A proline, set in a helical stretch near several small alanines, was the most distinctive residue of this site on a plasmid stabilization system protein from Planctomycetota. The sequence modelled may be just one domain of that protein.

Target: MNYQVRVLAKARRDLESILRYIALKSPAGAARLLGRFQAEMKRLEREPYASAVAPEADEVGEEVRHALFRTRAGRTYRAIFVIVGEEVRILRVRGSGQPPVRDWELKE

Starting nanobody: QVQLQESGGGLVQPGGSLRLSCAASGLTISDYYASWYRQAPGKERELVATTGPNGGTTQYADSVKGRFTISRDNAKNTVSLQMNSLKPEDTAVYYCNLFSIRRLRIDQYWGQGTQVTVSS

Modelled complex:
Amino acid sequence: MNYQVRVLAKARRDLESILRYIALKSPAGAARLLGRFQAEMKRLEREPYASAVAPEADEVGEEVRHALFRTRAGRTYRAIFVIVGEEVRILRVRGSGQPPVRDWELKE
Amino acid sequence: QVQLQESGGGLVQPGGSLRLSCAASGLTISDYYASWYRQAPGKERELVATTGPNGGTTQYADSVKGRFTISRDNAKNTVSLQMNSLKPEDTAVYYCNLFSIRRLRIDQYWGQGTQVTVSS
Repeated sequence: MNYQVRVLAKARRDLESILRYIALKSPAGAARLLGRFQAEMKRLEREPYASAVAPEADEVGEEVRHALFRTRAGRTYRAIFVIVGEEVRILRVRGSGQPPVRDWELKE
Repeated sequence: QVQLQESGGGLVQPGGSLRLSCAASGLTISDYYASWYRQAPGKERELVATTGPNGGTTQYADSVKGRFTISRDNAKNTVSLQMNSLKPEDTAVYYCNLFSIRRLRIDQYWGQGTQVTVSS
């Protein structure tokens, strides 16, 4: 069974902000990270439940999961998502050192 | 076809000034981050200065703050780097770079470089 992965506007903006910051120091690094994100989105099409429940789930009271992605020498990033029917909705993207996403940041 | 052409490099004495220019053709620079990078022999290419589409994200390497000024002219489709109080350590090939990311796509272009030499 394949899921439809949908990257929501807030998640897209989160990732693009991260990529712009990295690109100022390493354009190649930004391209590599984007490639890793895209590969992880492909995995979520097949195996979204293989991703662990995210720490945010406790506060939100919902089964929020996170998919991890990184470059070999870079930081780990988290794509925070929910599964709704046959759809995987990517809500936000965070770096490993950023504060947990709050309940109101996951709306929409 | 997109092309970036740098100009304005040359030989200058320490304490002198140069103004680099980057002319873009085949695209409109207004939506791009515009940057100058430099590479000295045997060293990695490093960011010197960058400016965002609206000028609001202008940043400089610590080694050039207060001495260099990046500017853009969207009407002329050019990016410039004013370099004052030049030091021998500023000797390098300087490259113009345009970068944007939209809808999770990356567009990036490089010029061929212009030599700056600061020598007594």

All structures and changes in binding described here were computed, and none was measured. Numbering runs sequentially along each chain rather than following an antibody scheme.

At the start, the nanobody's CDR3 lay along the helical surface running from target R12 to L34, while its Y33 met target R20 and its L47 and T50 met target L24. Each mutant was made from the best design so far, the incumbent, and compared with it.

L104I/I106V, in CDR3, was predicted to bind far more weakly. Binder L104 had rested against target R12, L15 and E16, and binder I106 against target A30, A31 and L34. The mutant could not be placed reliably, so although both substitutions stayed aliphatic, one or both apparently spoiled the fit.

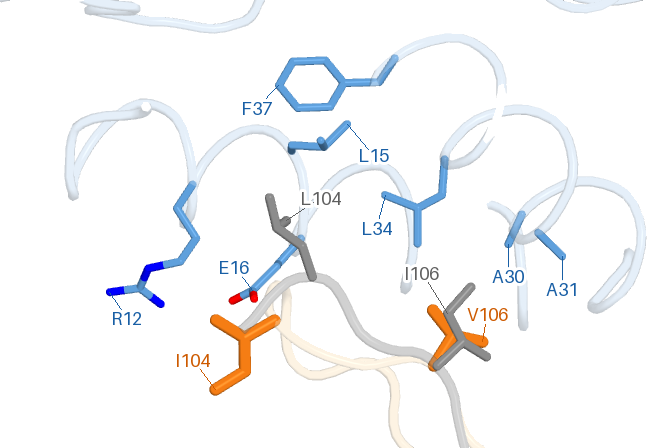
L104I/I106V laid onto the earlier pose near target L15, E16 and L34, with old side chains gray, new ones orange and target residues blue. Throughout, dashed lines are the polar contacts of just the one model drawn; the text goes by what most predictions agree on, which may be fewer bonds.

With I101F/L104T, the modelled interface deteriorated sharply. Binder I101, also in CDR3, had contacted target E16, L19 and R20, hydrogen bonding to R20 through its backbone. No dependable pose emerged to separate the effect of the bulkier ring from that of the smaller, polar threonine.

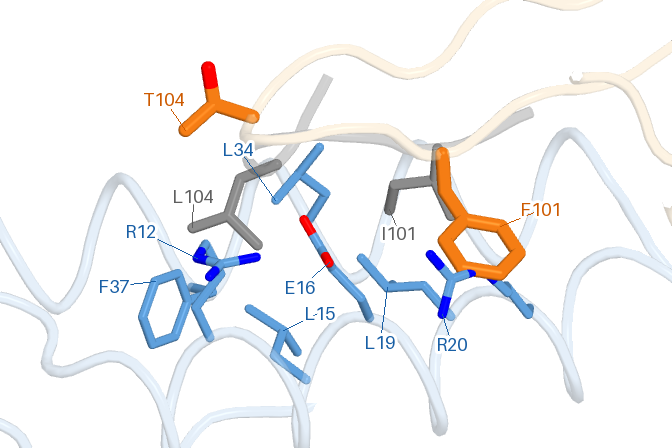
I101F/L104T laid onto the earlier pose near target L15, E16, L19 and R20.

L104H alone had a strongly negative predicted effect. The binding geometry again became uncertain. A polar ring presumably suited target L15 and the hydrocarbon stems of R12 and E16 less well than leucine did.

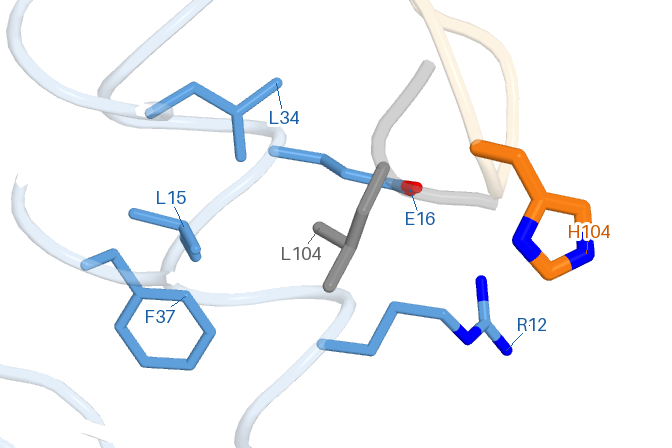
L104H laid onto the earlier pose beside target R12, L15 and E16.

T50M/I106V was far inferior by the score. It lengthened a CDR2 side chain touching target L24 and trimmed the one against target A30, A31 and L34. Without a trustworthy pose, neither substitution could be singled out.

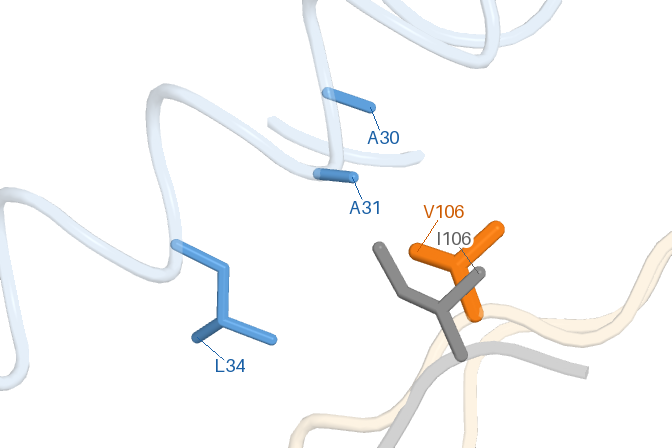
I106V beside target A30, A31 and L34.

Y33F/Q108E was predicted to bind more tightly and became the incumbent. In CDR1, Y33 had touched only target R20, whereas F33 also reached A23 and L24. In CDR3, Q108 had touched target P27, but E108 kept no consistent contact. Losing the hydroxyl may have let the ring settle against nonpolar neighbours, though the two substitutions were never tested separately.

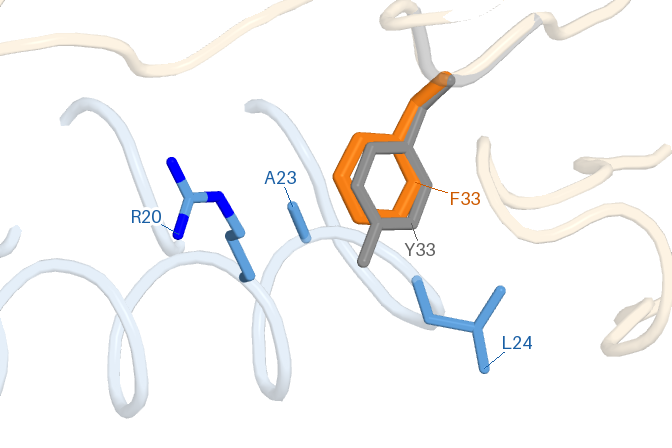
Y33F near target R20, A23 and L24, with the old binder laid onto the new pose.

S35Y improved the modelled interface greatly and was carried forward. This CDR1 serine had made no lasting contact, while tyrosine lay against target P27 and hydrogen bonded to the backbone of target A23. Aromatic rings pair well with proline, and the longer side chain probably bridged a gap that serine could not.

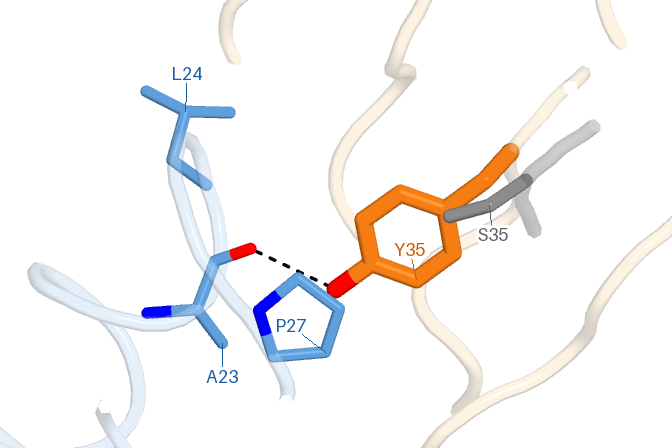
S35Y beside target A23, L24 and P27.

For R102P, the predicted effect was negative. This CDR3 arginine had only grazed target E16, yet with proline the backbone hydrogen bonds from binder I101 to target R20, and from binder R103 and L104 to target E16, all disappeared. Proline's constrained backbone likely distorted the loop.

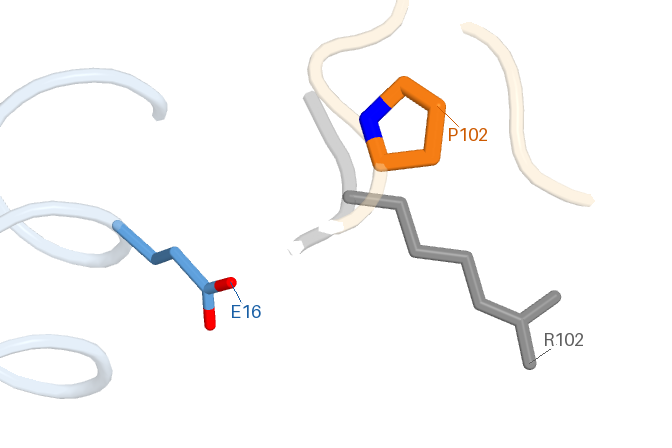
R102P beside target E16.

Y35S/F99I was predicted to bind much more weakly, and its placement was unreliable. It removed the tyrosine's ring and hydroxyl together with the CDR3 ring of F99, which in the incumbent touched target A23, P27 and A30. That left neither aromatic to cover the proline.

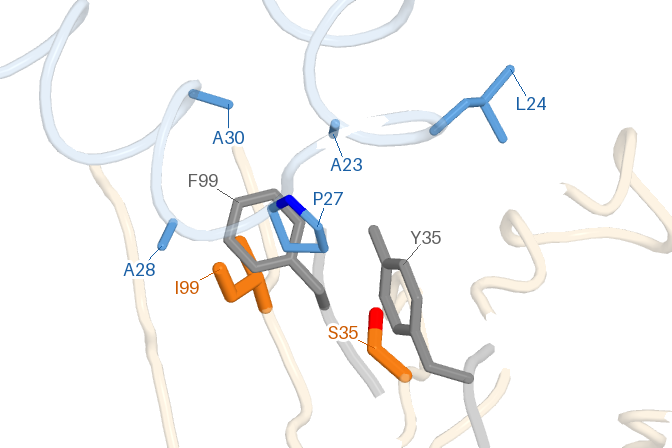
Y35S/F99I near target A23, P27 and A30.

T57R/R102Y left the modelled interface about as good as before, and the incumbent stayed. In CDR2, arginine only brushed target L24, where threonine had sat more closely, and Y102 was as marginal at target E16 as R102 had been. Binder R103 also came near the like-charged target R12. Both substituted positions seemed fairly tolerant.

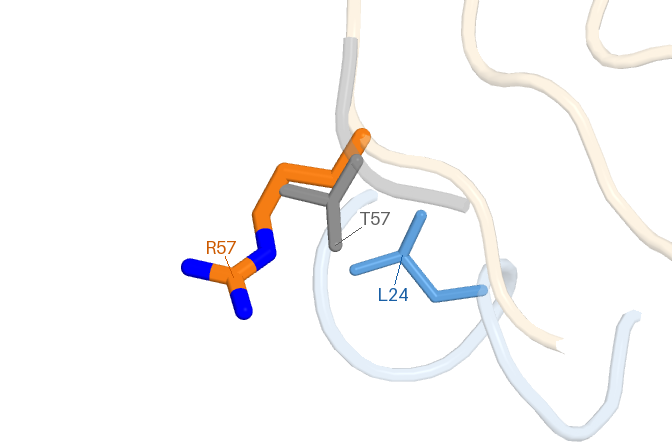
T57R beside target L24.

By the score, F33Y/Y35Q was greatly inferior. Y33 kept target R20 and L24 but lost A23. Q35 hydrogen bonded to the backbone of target A23 and L24 but gave up P27. Elsewhere, binder I101 and I106 gained contacts while Q59, F99 and L104 lost some. Hydrogen bonding at 35 may not replace a ring against the proline, although the substitution at 33 clouded that inference.

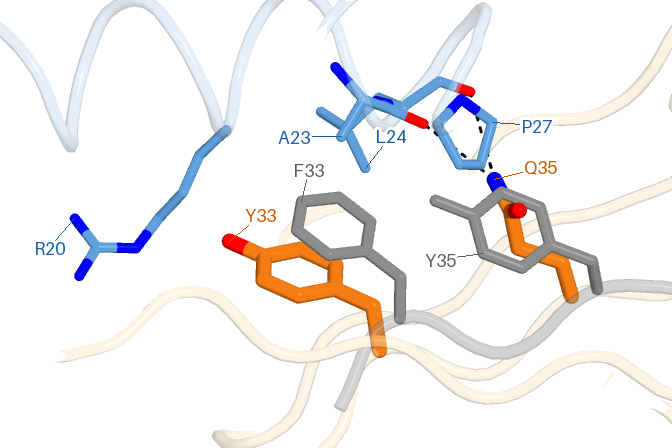
F33Y/Y35Q near target R20, A23, L24 and P27.

L104S brought a large deterioration of the modelled interface, with no credible pose. The incumbent's leucine spanned target R12, L15, E16 and L34, and serine was probably too short and polar to cover that patch.

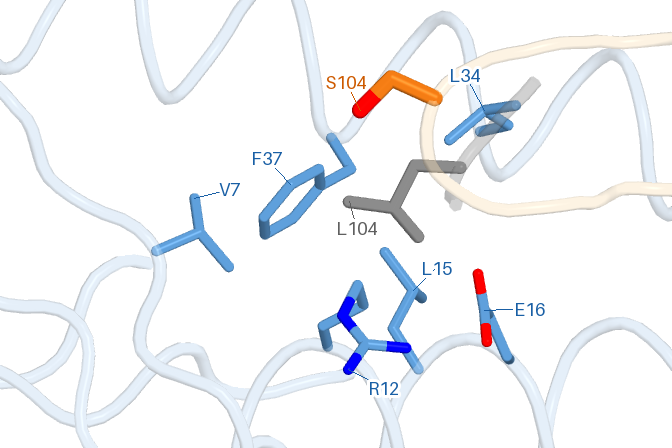
L104S laid onto the earlier pose near target R12, L15, E16 and L34.

The predicted effect of F33Y/Y35S, which restored both starting residues, was strongly negative. Y33 retained all three target neighbours and added a hydrogen bond to the R20 backbone. However, S35 scarcely reached target P27 and made no bond to A23, and binder I101 lost its bond to target R20. This was consistent with the earlier gain from tyrosine at 35.

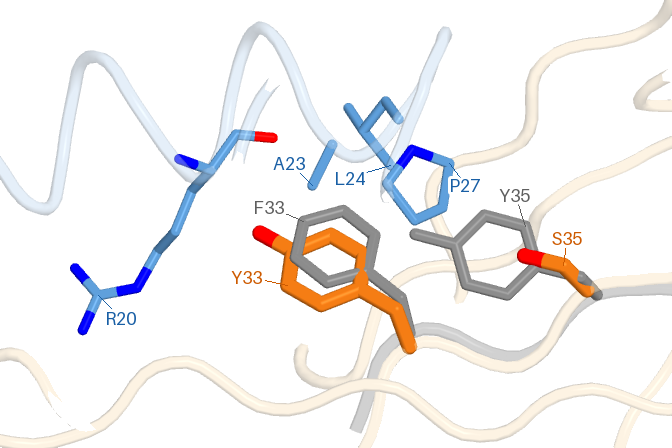
F33Y/Y35S near target R20, A23 and P27.

Y35F/F99G was predicted to bind far more weakly. Position 35 kept its ring but lost the hydroxyl that had bonded to target A23, while glycine removed the side chain covering target A23, P27 and A30. The pose was too uncertain to show which loss mattered more.

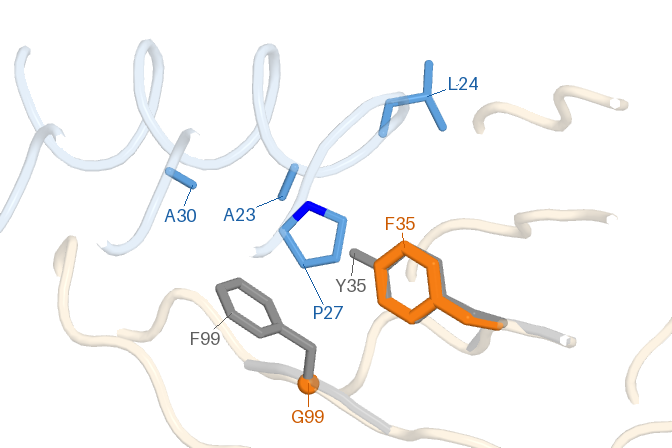
Y35F/F99G laid onto the earlier pose near target A23, P27 and A30.

R103Y made essentially no difference to the score and was not kept. Tyrosine preserved the backbone hydrogen bond to target E16 and added contact with target R12. That extra contact brought no evident benefit, suggesting that this position worked mainly through its backbone.

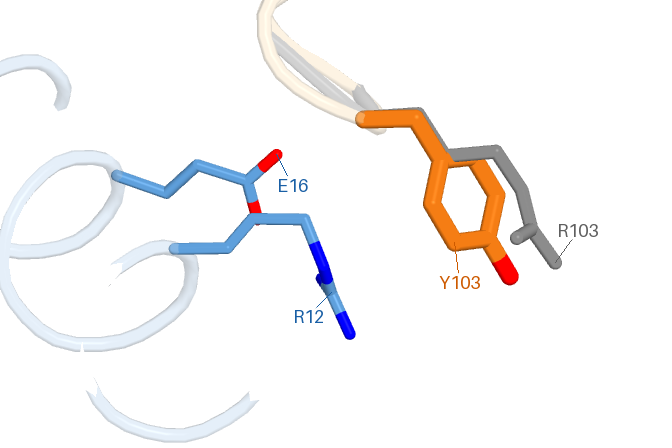
R103Y beside target R12 and E16.

With T57L/L104W, the modelled interface deteriorated. L57 touched target L24, as threonine had. W104 kept target R12, L15 and L34 and reached V7 and F37, while binder I101 gained target A30 and L34. But the backbone hydrogen bonds from binder 101, 103 and 104 were all lost. The large indole may have found more hydrophobic surface at the cost of displacing the loop.

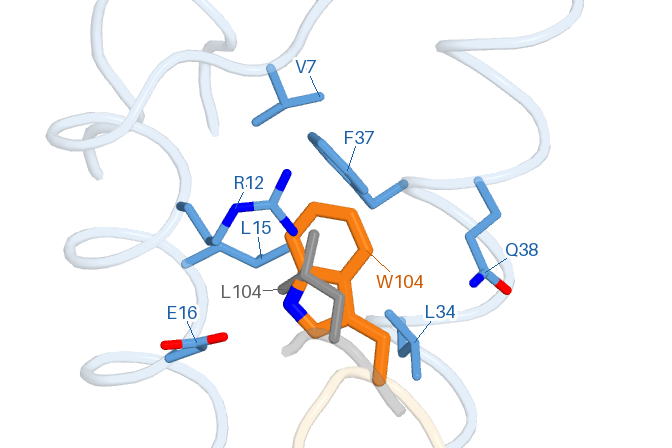
L104W near target V7, R12, L15, L34 and F37.

F33W/L104Y proved much inferior by the score. It enlarged both the ring against target R20, A23 and L24 and the side chain beside target L15 and L34. Crowding at either spot was plausible, but no reliable pose was available to check.

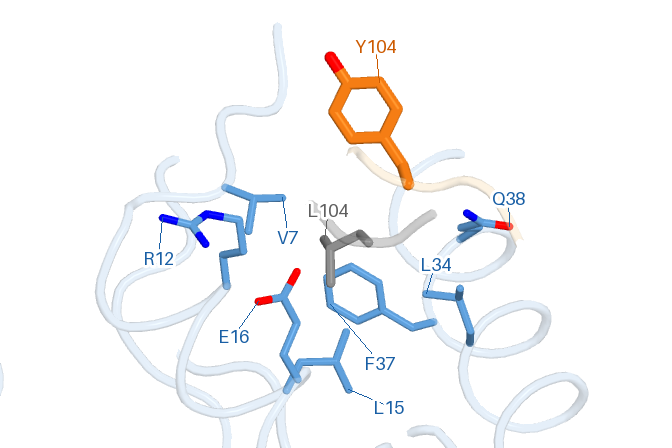
L104Y laid onto the earlier pose near target R12, L15, E16 and L34.

F99W/R103Y had a positive predicted effect and replaced the incumbent. W99 met the same target residues as phenylalanine: A23, P27 and A30. Y103 again touched target R12 and kept its bond to E16, and binder I101 regained contact with target E16. Since R103Y alone had been neutral, the gain probably came from tryptophan, whose broader ring may have covered the proline and alanines more fully.

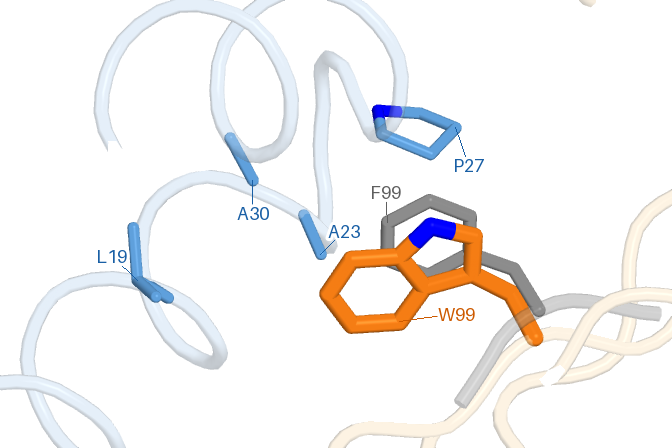
F99W near target L19, A23, P27 and A30.

That mutant was the best overall, carrying Y33F/S35Y/F99W/R103Y/Q108E. It had a confidently modelled interface and was predicted to bind far more tightly than the starting nanobody.

Final nanobody: QVQLQESGGGLVQPGGSLRLSCAASGLTISDYFAYWYRQAPGKERELVATTGPNGGTTQYADSVKGRFTISRDNAKNTVSLQMNSLKPEDTAVYYCNLWSIRYLRIDEYWGQGTQVTVSS

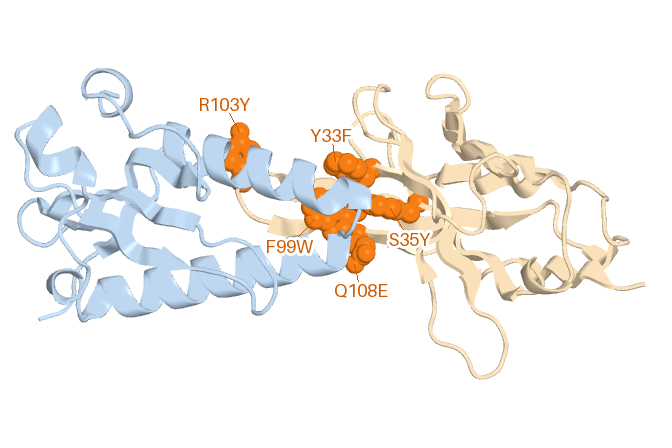
The final complex, with the target pale blue, the binder pale orange and the side chains that differ from the start as orange spheres.

For this target, the predictions favored aromatic cover over its A23, P27 and A30. That meant tyrosine at binder 35, supplying both a ring and a backbone-directed hydroxyl, and a large aromatic at 99, preferably tryptophan. Phenylalanine was the best-supported choice at 33, facing target R20, A23 and L24.

They also favored leucine at binder 104, against target L15 and L34, since every mutant replacing it fared worse. The isoleucines at 101 and 106 and the threonine at 50 looked worth retaining, though they were only changed in pairs. Positions 57, 102 and 103 allowed more freedom, provided CDR3 kept its backbone hydrogen bonds to target E16 and R20. The changes to avoid were polar residues at 104, proline at 102, and stripping away the rings around the target's proline.